# A nanobody against a helical surface of a DUF2622 protein

A surface that mixes small aliphatic side chains with amides, hydroxyls and charges poses an awkward chemical problem. Covering its carbon releases water favorably, but any polar group buried in the process needs a new partner. The largely helical site on this DUF2622 domain-containing protein from Erwiniaceae was such a surface, and the binder was a 112-residue nanobody. All the structures and binding effects described here were predicted by computation, and none was measured.

Target sequence: MADFTVRVELHDATSQDYENLHQVMTSSGFQRSIISTEGIRYNLPEAEYDFSSESLGLESVLDKAIALVNSITNNRSIFITQSKGRMWVGLKKSA

Starting nanobody: EVQLVESGGGLVQAGGSLRLSCVASGIPVSSDAWAWYRQPPGNERDWVATIIGGRTGYADSVKGRFTVSRDNAKNTLYLQMNSLEPEDTATYYCWDVDLAIWGQGTLVTVSS

A model of the two together, with the target as the first chain:
């Protein structure tokens, strides 16, 4: 199981563009929340996503993100990391 | 197993049109996100178009000339390519975004 953290910034975008982004990303398995080792779900920062796969590598996950984000706008930045671990402070628990 | 098969490529003169098809076979997972990519000879693969639900997006170089669409009854994705230019010469691949699988590609050659 590999874990990926994806950060997206849309340039010159409206709040509606970000809402549309969240919809397409979550529909394809990019979660706006993360689960702790204790099984508690926390909300990630805005336009940051968690994705996990047993089979996909870094380049394939980036290709997924490109296709999804580009359906909203081509004027954007995408940054992806294959994570060895995740830690946080100040994230809000999900409802 | 799911397989993607592109067809409709060929040789066409500049200004011409082609319609590419991509048929998904096997027992398909409910996929709602599809994309077309292309790889020009000797170059890297470039994103061309995405269709997800009712939303479409296009690379700037093809906007206004290419149209992506789907026929859910036939489990088929289409790329209508109009006003073709020599720079559109490439192998075109369809890609199931949700499953992250590629088709085998179909070659489009645009002559001047």

Residues are numbered sequentially along each chain, without an antibody numbering scheme. In the starting model, the binder's CDR2 lay against target N20, V24, A67, S71 and I72 and reached N74. Its CDR3 met S28, L56, D63, K64, A67 and L68, while framework residues Y37, W47 and D60 added contacts of their own. A script chose the substitutions, and each mutant was built on and compared with the incumbent, the best design up to that point.

## CDR2 and neighboring CDR1

The predicted outcome of I52Y/R55K was a loss of binding. Binder I52 had rested against target V24, while binder R55 had hydrogen-bonded to N20 and lain along S71 and I72. The mutant could not be placed on the target with confidence. Tyrosine may have been too bulky, or lysine a poor substitute for the broad guanidinium group, but the pair could not be separated.

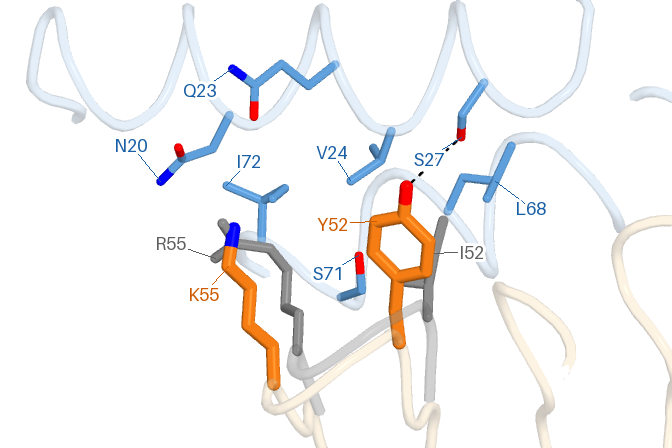
I52Y/R55K near target N20, V24, S71 and I72, with old side chains in gray, new ones in orange and target residues in blue. Each close-up shows one of several predicted models, with close polar atoms joined by dashes; the discussion ignores those that don't recur across predictions.

With A35V/G57R, the model suggested, the binder might well bind far less avidly. Binder A35 in CDR1 had only grazed target A67, and binder G57 in CDR2 had just brushed N70 and S71. No reliable complex emerged. Both substitutions added volume, so crowding at either position was a plausible cause.

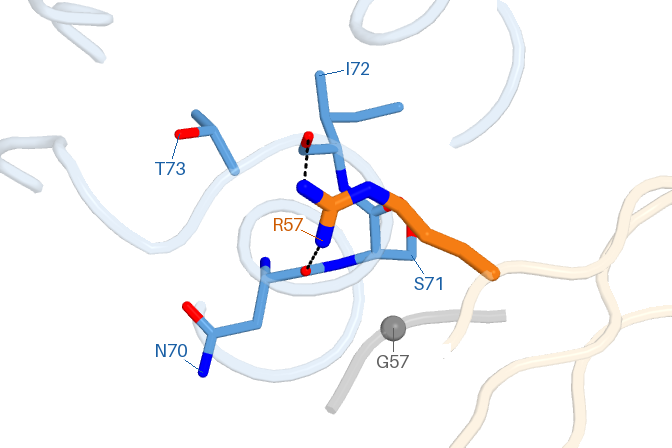
G57R beside target N70, S71, I72 and T73.

## CDR2 and CDR3 across the helices

With R55F/V97I, the binder appeared in the prediction to bind more tightly, and this mutant became the incumbent. Binder F55 gave up arginine's hydrogen bond to target N20 and instead spread against N20, Q23, V24 and I72. In CDR3, I97 kept valine's backbone hydrogen bond to target K64 and its contacts with K64, A67 and L68. Binder Y37 lost its bond to the backbone of target D63. Both new side chains probably buried more nonpolar surface, although this comparison could not divide the credit.

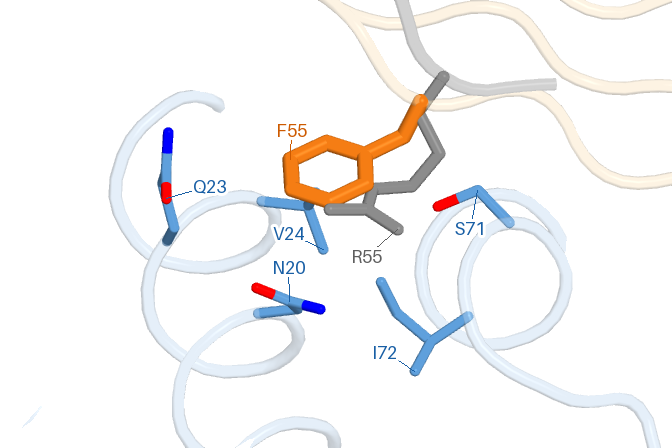
R55F among target N20, Q23, V24, S71 and I72.

With T50D, affinity was expected to fall sharply. Binder T50 in CDR2 had hydrogen-bonded to the backbone of target A67 while fitting against A67 and S71, and the aspartate mutant had no dependable placement. A threonine hydroxyl can donate to a backbone carbonyl, whereas a carboxylate cannot and is costly to strip of water.

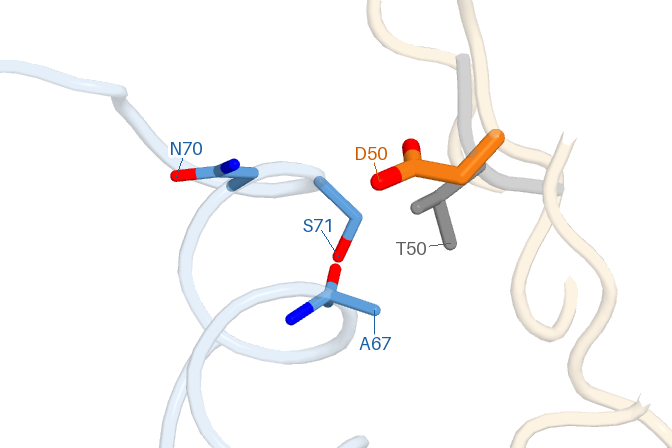
T50D next to target A67, N70 and S71.

Computed against the incumbent, A100D was positive for binding and was carried forward. The CDR3 residue touched target L56 both as alanine and as aspartate, and binder W47 lost its contact with target A67. These contacts did not explain the gain. Attraction to the nearby target K64 was a possibility, though no salt bridge was identified.

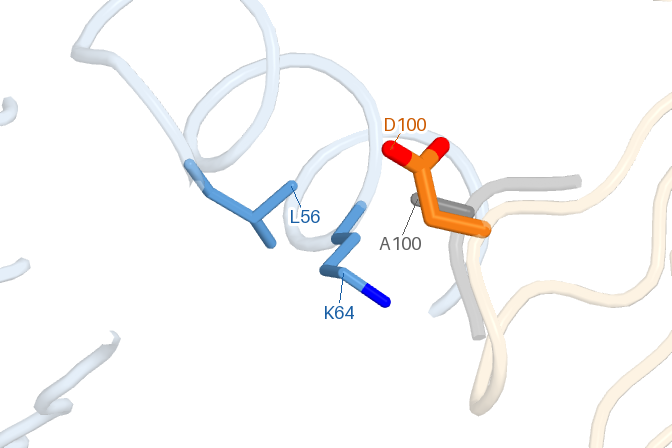
A100D with target L56 and K64.

Carrying F55T, the binder formed a predicted interaction far weaker than the incumbent's. The binder's phenyl ring had covered target N20, Q23, V24 and I72, and with threonine there was no convincing pose. A short, partly polar side chain probably could not cover the carbon of V24 and I72.

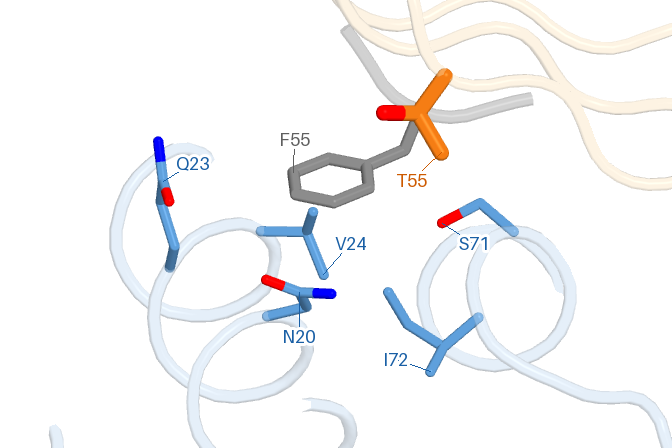
F55T facing target N20, Q23, V24, S71 and I72.

The computed outcome of D32E/G57D was a large loss of binding. Binder D32 in CDR1 had made no persistent contact with the target, while G57 had lain just within reach of target N70 and S71. The mutant's position was left uncertain. Placing a carboxylate so near the helix seemed the likelier problem, but an indirect effect of E32 could not be excluded.

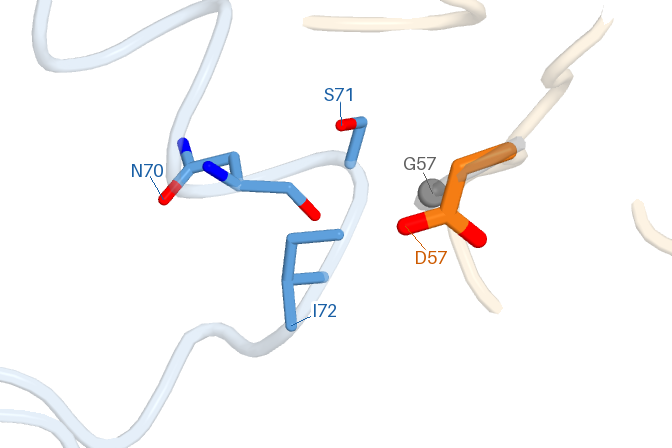
G57D alongside target N70, S71 and I72.

## CDR3 at target K64 and L68

With I97E, the binder was predicted to bind much less avidly. Binder I97 had nestled among target K64, A67 and L68, and glutamate yielded no trustworthy complex. A neighboring lysine might seem to invite an acid, but the isoleucine had bonded to it through the main chain. The side chain's surroundings were probably too nonpolar for a charge.

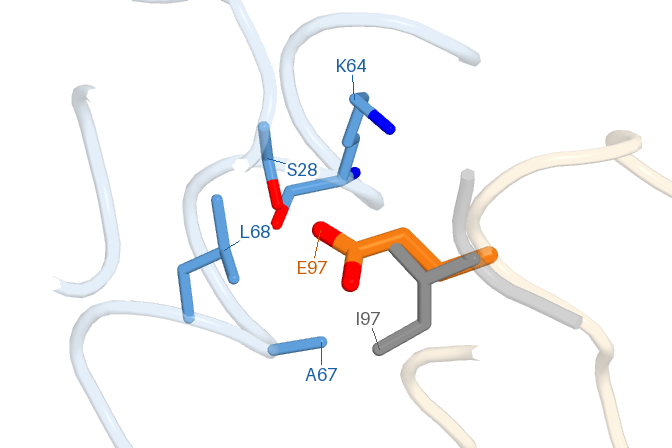
I97E among target S28, K64, A67 and L68.

With I97L/D98N, the modelled binder appeared to bind far less tightly. Binder L97 kept the backbone hydrogen bond to target K64 and still touched A67 and L68, but no longer packed against K64. Binder N98 retained the hydrogen bond to target S28 and leaned on that residue, but lost aspartate's backbone bond to K64. Contacts regained from binder W47 to target A67 and from binder D60 to target N74 did not compensate. Both substitutions loosened the hold around K64, one by altering branching and the other by removing a charge, and either could have been responsible.

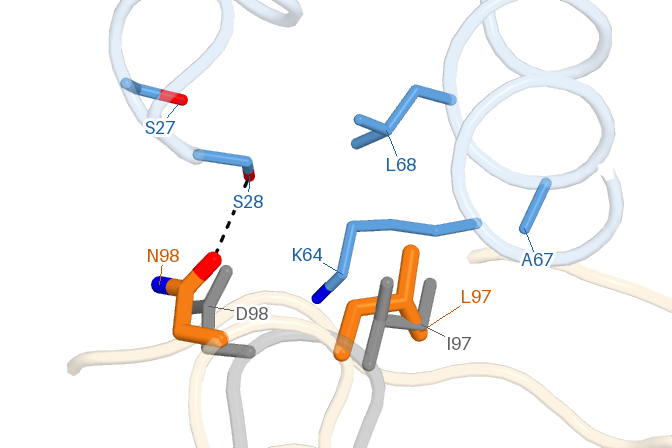
I97L/D98N near target S27, S28, K64, A67 and L68.

## CDR2 between target V24 and S71

Given T50S/F55Y, affinity was expected to decrease. Binder S50 preserved the hydrogen bond to the backbone of target A67 and the contact with S71 but, lacking threonine's methyl group, no longer packed against A67. Binder Y55 gained a hydrogen bond to target N20, stayed against V24 and I72, and lost Q23. Binder I52 also picked up target L68 and S71. The added interactions apparently did not repay the lost packing or the desolvation of a new hydroxyl, though neither substitution was tested alone.

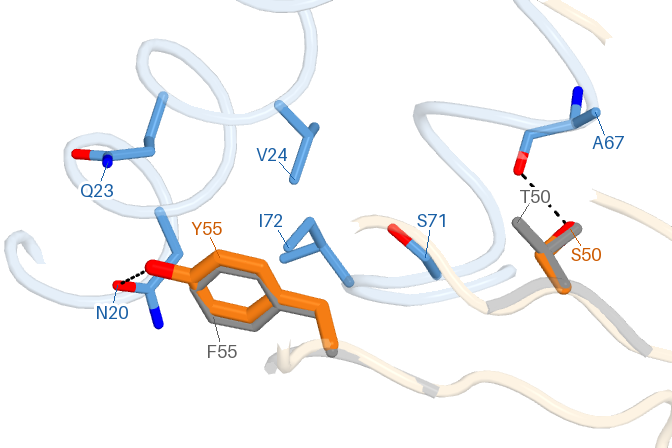
T50S/F55Y with target N20, Q23, V24, A67, S71 and I72.

The computed effect of I52V was positive for binding, and this mutant replaced the incumbent. Binder I52 had touched only target V24, whereas the smaller valine met V24, L68 and S71. Binder F55 now lay against target N20, V24, S71 and I72. Removing one carbon may have let CDR2 settle more snugly. Isoleucine had reached L68 and S71 in the preceding mutant, however, so those contacts alone were probably not the whole explanation.

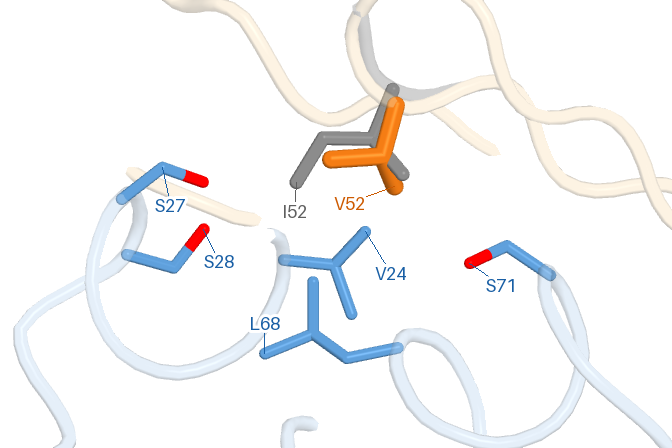
I52V near target V24, S27, S28, L68 and S71.

Carrying F55R, the binder made a weaker predicted interaction than the incumbent did. The restored arginine hydrogen-bonded to target N20 and Q23, but abandoned the ring's contacts with V24, S71 and I72. Bonds to exposed amides compete with water and were probably worth less than the nonpolar burial they replaced. This reversion also suggested that F55 had contributed to the earlier gain from R55F/V97I.

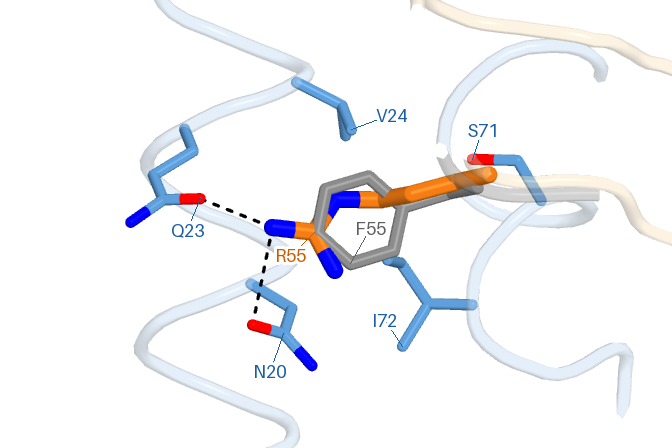
F55R opposite target N20, Q23, V24, S71 and I72.

The predicted outcome of G57F was a severe loss of binding. Where binder G57 had skimmed target N70 and S71, phenylalanine left the complex without a credible arrangement. Here the position was changed alone, and the result agreed with both earlier mutants that had altered it. There was probably no room for a side chain, or the loop needed a backbone conformation that favors glycine.

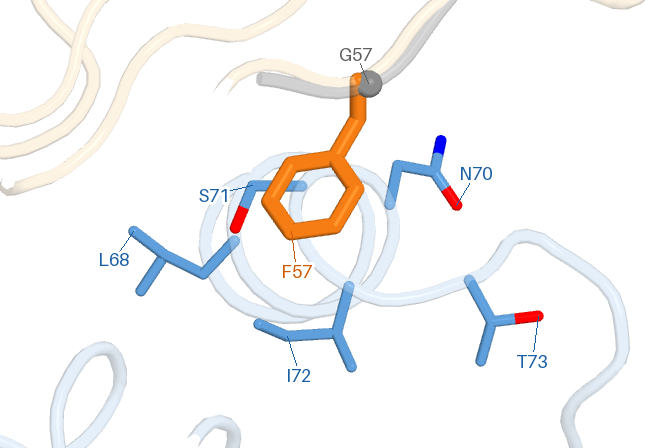
G57F laid onto the earlier design's pose, near target L68, N70, S71, I72 and T73.

With T50F, the calculation indicated, the binder might well bind much less avidly. The hydroxyl that had bonded to the backbone of target A67 was gone, a large ring replaced the compact group against A67 and S71, and no pose could be trusted. Together with aspartate and serine, this suggested that binder position 50 needed both small size and a hydrogen-bond donor.

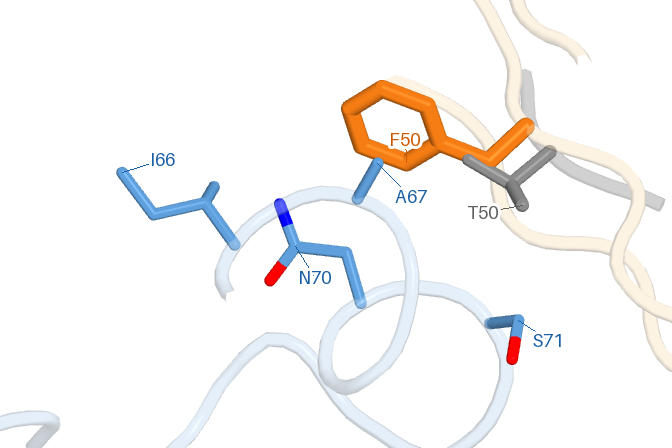
T50F beside target I66, A67, N70 and S71.

## CDR3 and CDR2 along target K64 to S71

With I97Q, the binder appeared by computation to bind far less tightly. The fit of binder I97 against target K64, A67 and L68 gave way to an unresolved placement. Since neutral glutamine fared poorly just as glutamate had, charge alone was unlikely to be the trouble. Polarity, or the loss of a compact branched shape, would account for both.

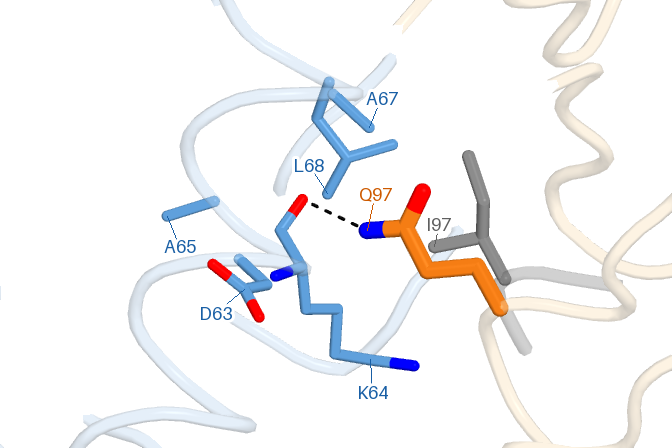
I97Q among target D63, K64, A65, A67 and L68.

With G57N/I97W, a steep drop in affinity was predicted. Asparagine added a side chain to the binder opposite target N70 and S71, tryptophan replaced the isoleucine seated on K64, A67 and L68, and the model settled on no reliable complex. The indole may have been too large, but every mutant altering G57 had fared badly, so this pair said little about tryptophan itself.

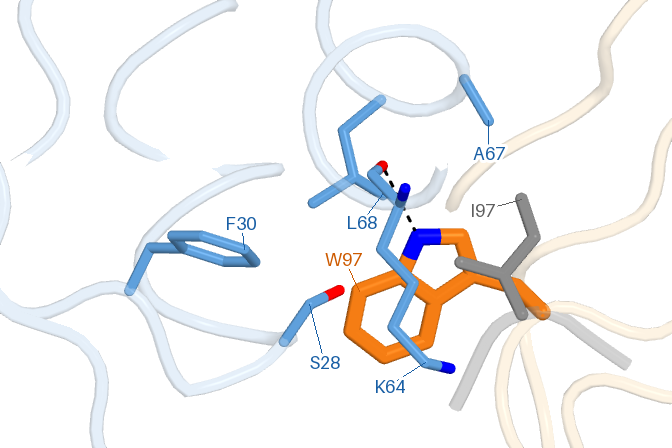
I97W near target S28, F30, K64, A67 and L68.

## The rim of CDR2

Computed against the incumbent, Y58H was essentially flat for binding and was not kept. Binder Y58 had begun with a backbone hydrogen bond to target N74, but by now made only glancing contact with it, as did histidine. The side chain seemed too peripheral for the exchange to matter.

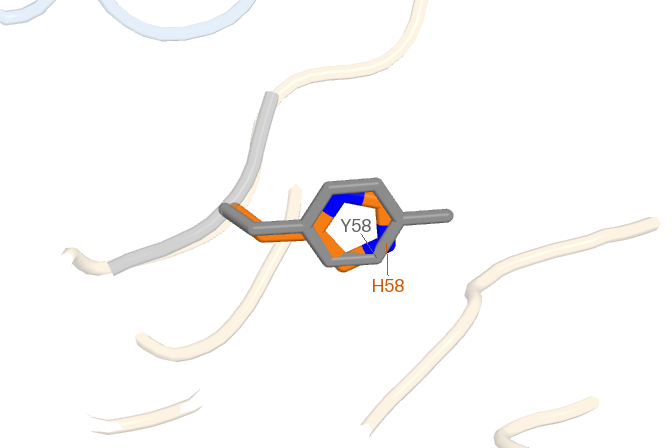
Y58H, with no target residue close enough to be drawn.

Carrying F55I, the binder formed a predicted interaction that roughly matched the incumbent's, and F55 stayed. Binder I55 kept contact with target N20, V24 and S71 while losing I72. Aromaticity therefore seemed dispensable. Isoleucine and threonine are both branched at the beta carbon, so their different outcomes pointed to a need for enough nonpolar bulk.

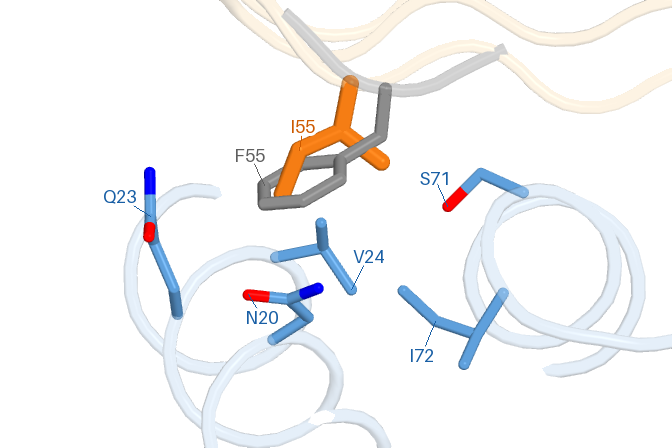
F55I against target N20, Q23, V24, S71 and I72.

The modelled outcome of V52L/F55K was a large loss of binding. Binder V52 had fitted against target V24, L68 and S71, with F55 covering the adjoining patch, and the mutant could not be positioned with any assurance. Leucine may have crowded the space, and lysine put a charge over nonpolar surface. Both readings agreed with earlier results, but neither was isolated.

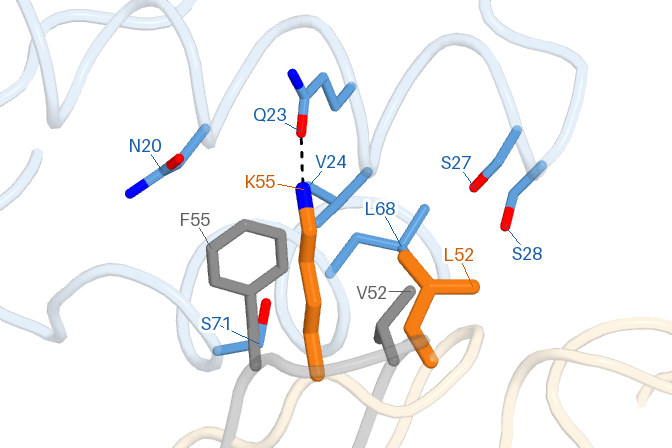
V52L/F55K near target N20, Q23, V24, L68, S71 and I72.

## What this target wants

The best design carried I52V/R55F/V97I/A100D. Its interface was modelled with confidence, and it was predicted to bind far better than the starting nanobody.

Final nanobody: EVQLVESGGGLVQAGGSLRLSCVASGIPVSSDAWAWYRQPPGNERDWVATIVGGFTGYADSVKGRFTVSRDNAKNTLYLQMNSLEPEDTATYYCWDIDLDIWGQGTLVTVSS

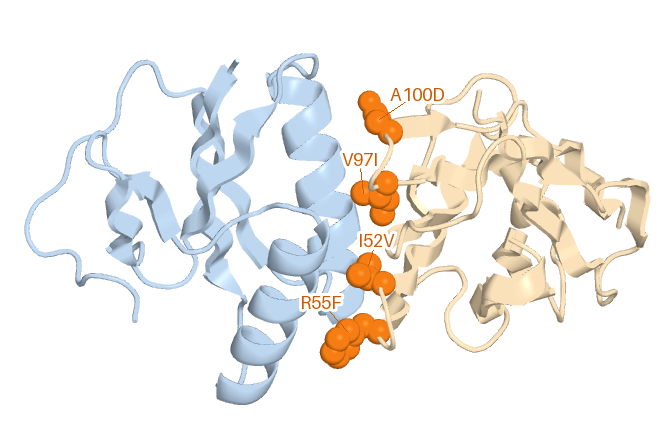
The whole final complex, with the target in pale blue, the binder in pale orange and the side chains that differ from the start as orange spheres.

The predictions favored closely fitted nonpolar side chains over the target's V24, A67, L68 and I72. On the binder, that meant a small valine at 52, phenylalanine or isoleucine at 55, and isoleucine at 97, whose backbone bonded to target K64. Threonine suited position 50, offering both a hydrogen bond to the backbone of target A67 and a methyl group for packing.

The favored design also had aspartates in CDR3, with D98 hydrogen-bonded to target S28 and D100 finally resting against K64. Binder W47 met target N70 and W95 met D63, K64 and A67, though neither tryptophan was varied. Position 58 accepted tyrosine or histidine.

The predictions argued against replacing binder G57, putting an acid or a ring at 50, or placing a polar side chain at 97. Enlarging 52 looked unpromising, although it was tried only alongside lysine at 55. At 55 itself, they disfavored a short polar residue and the trade of nonpolar coverage for hydrogen bonds to the target's exposed amides.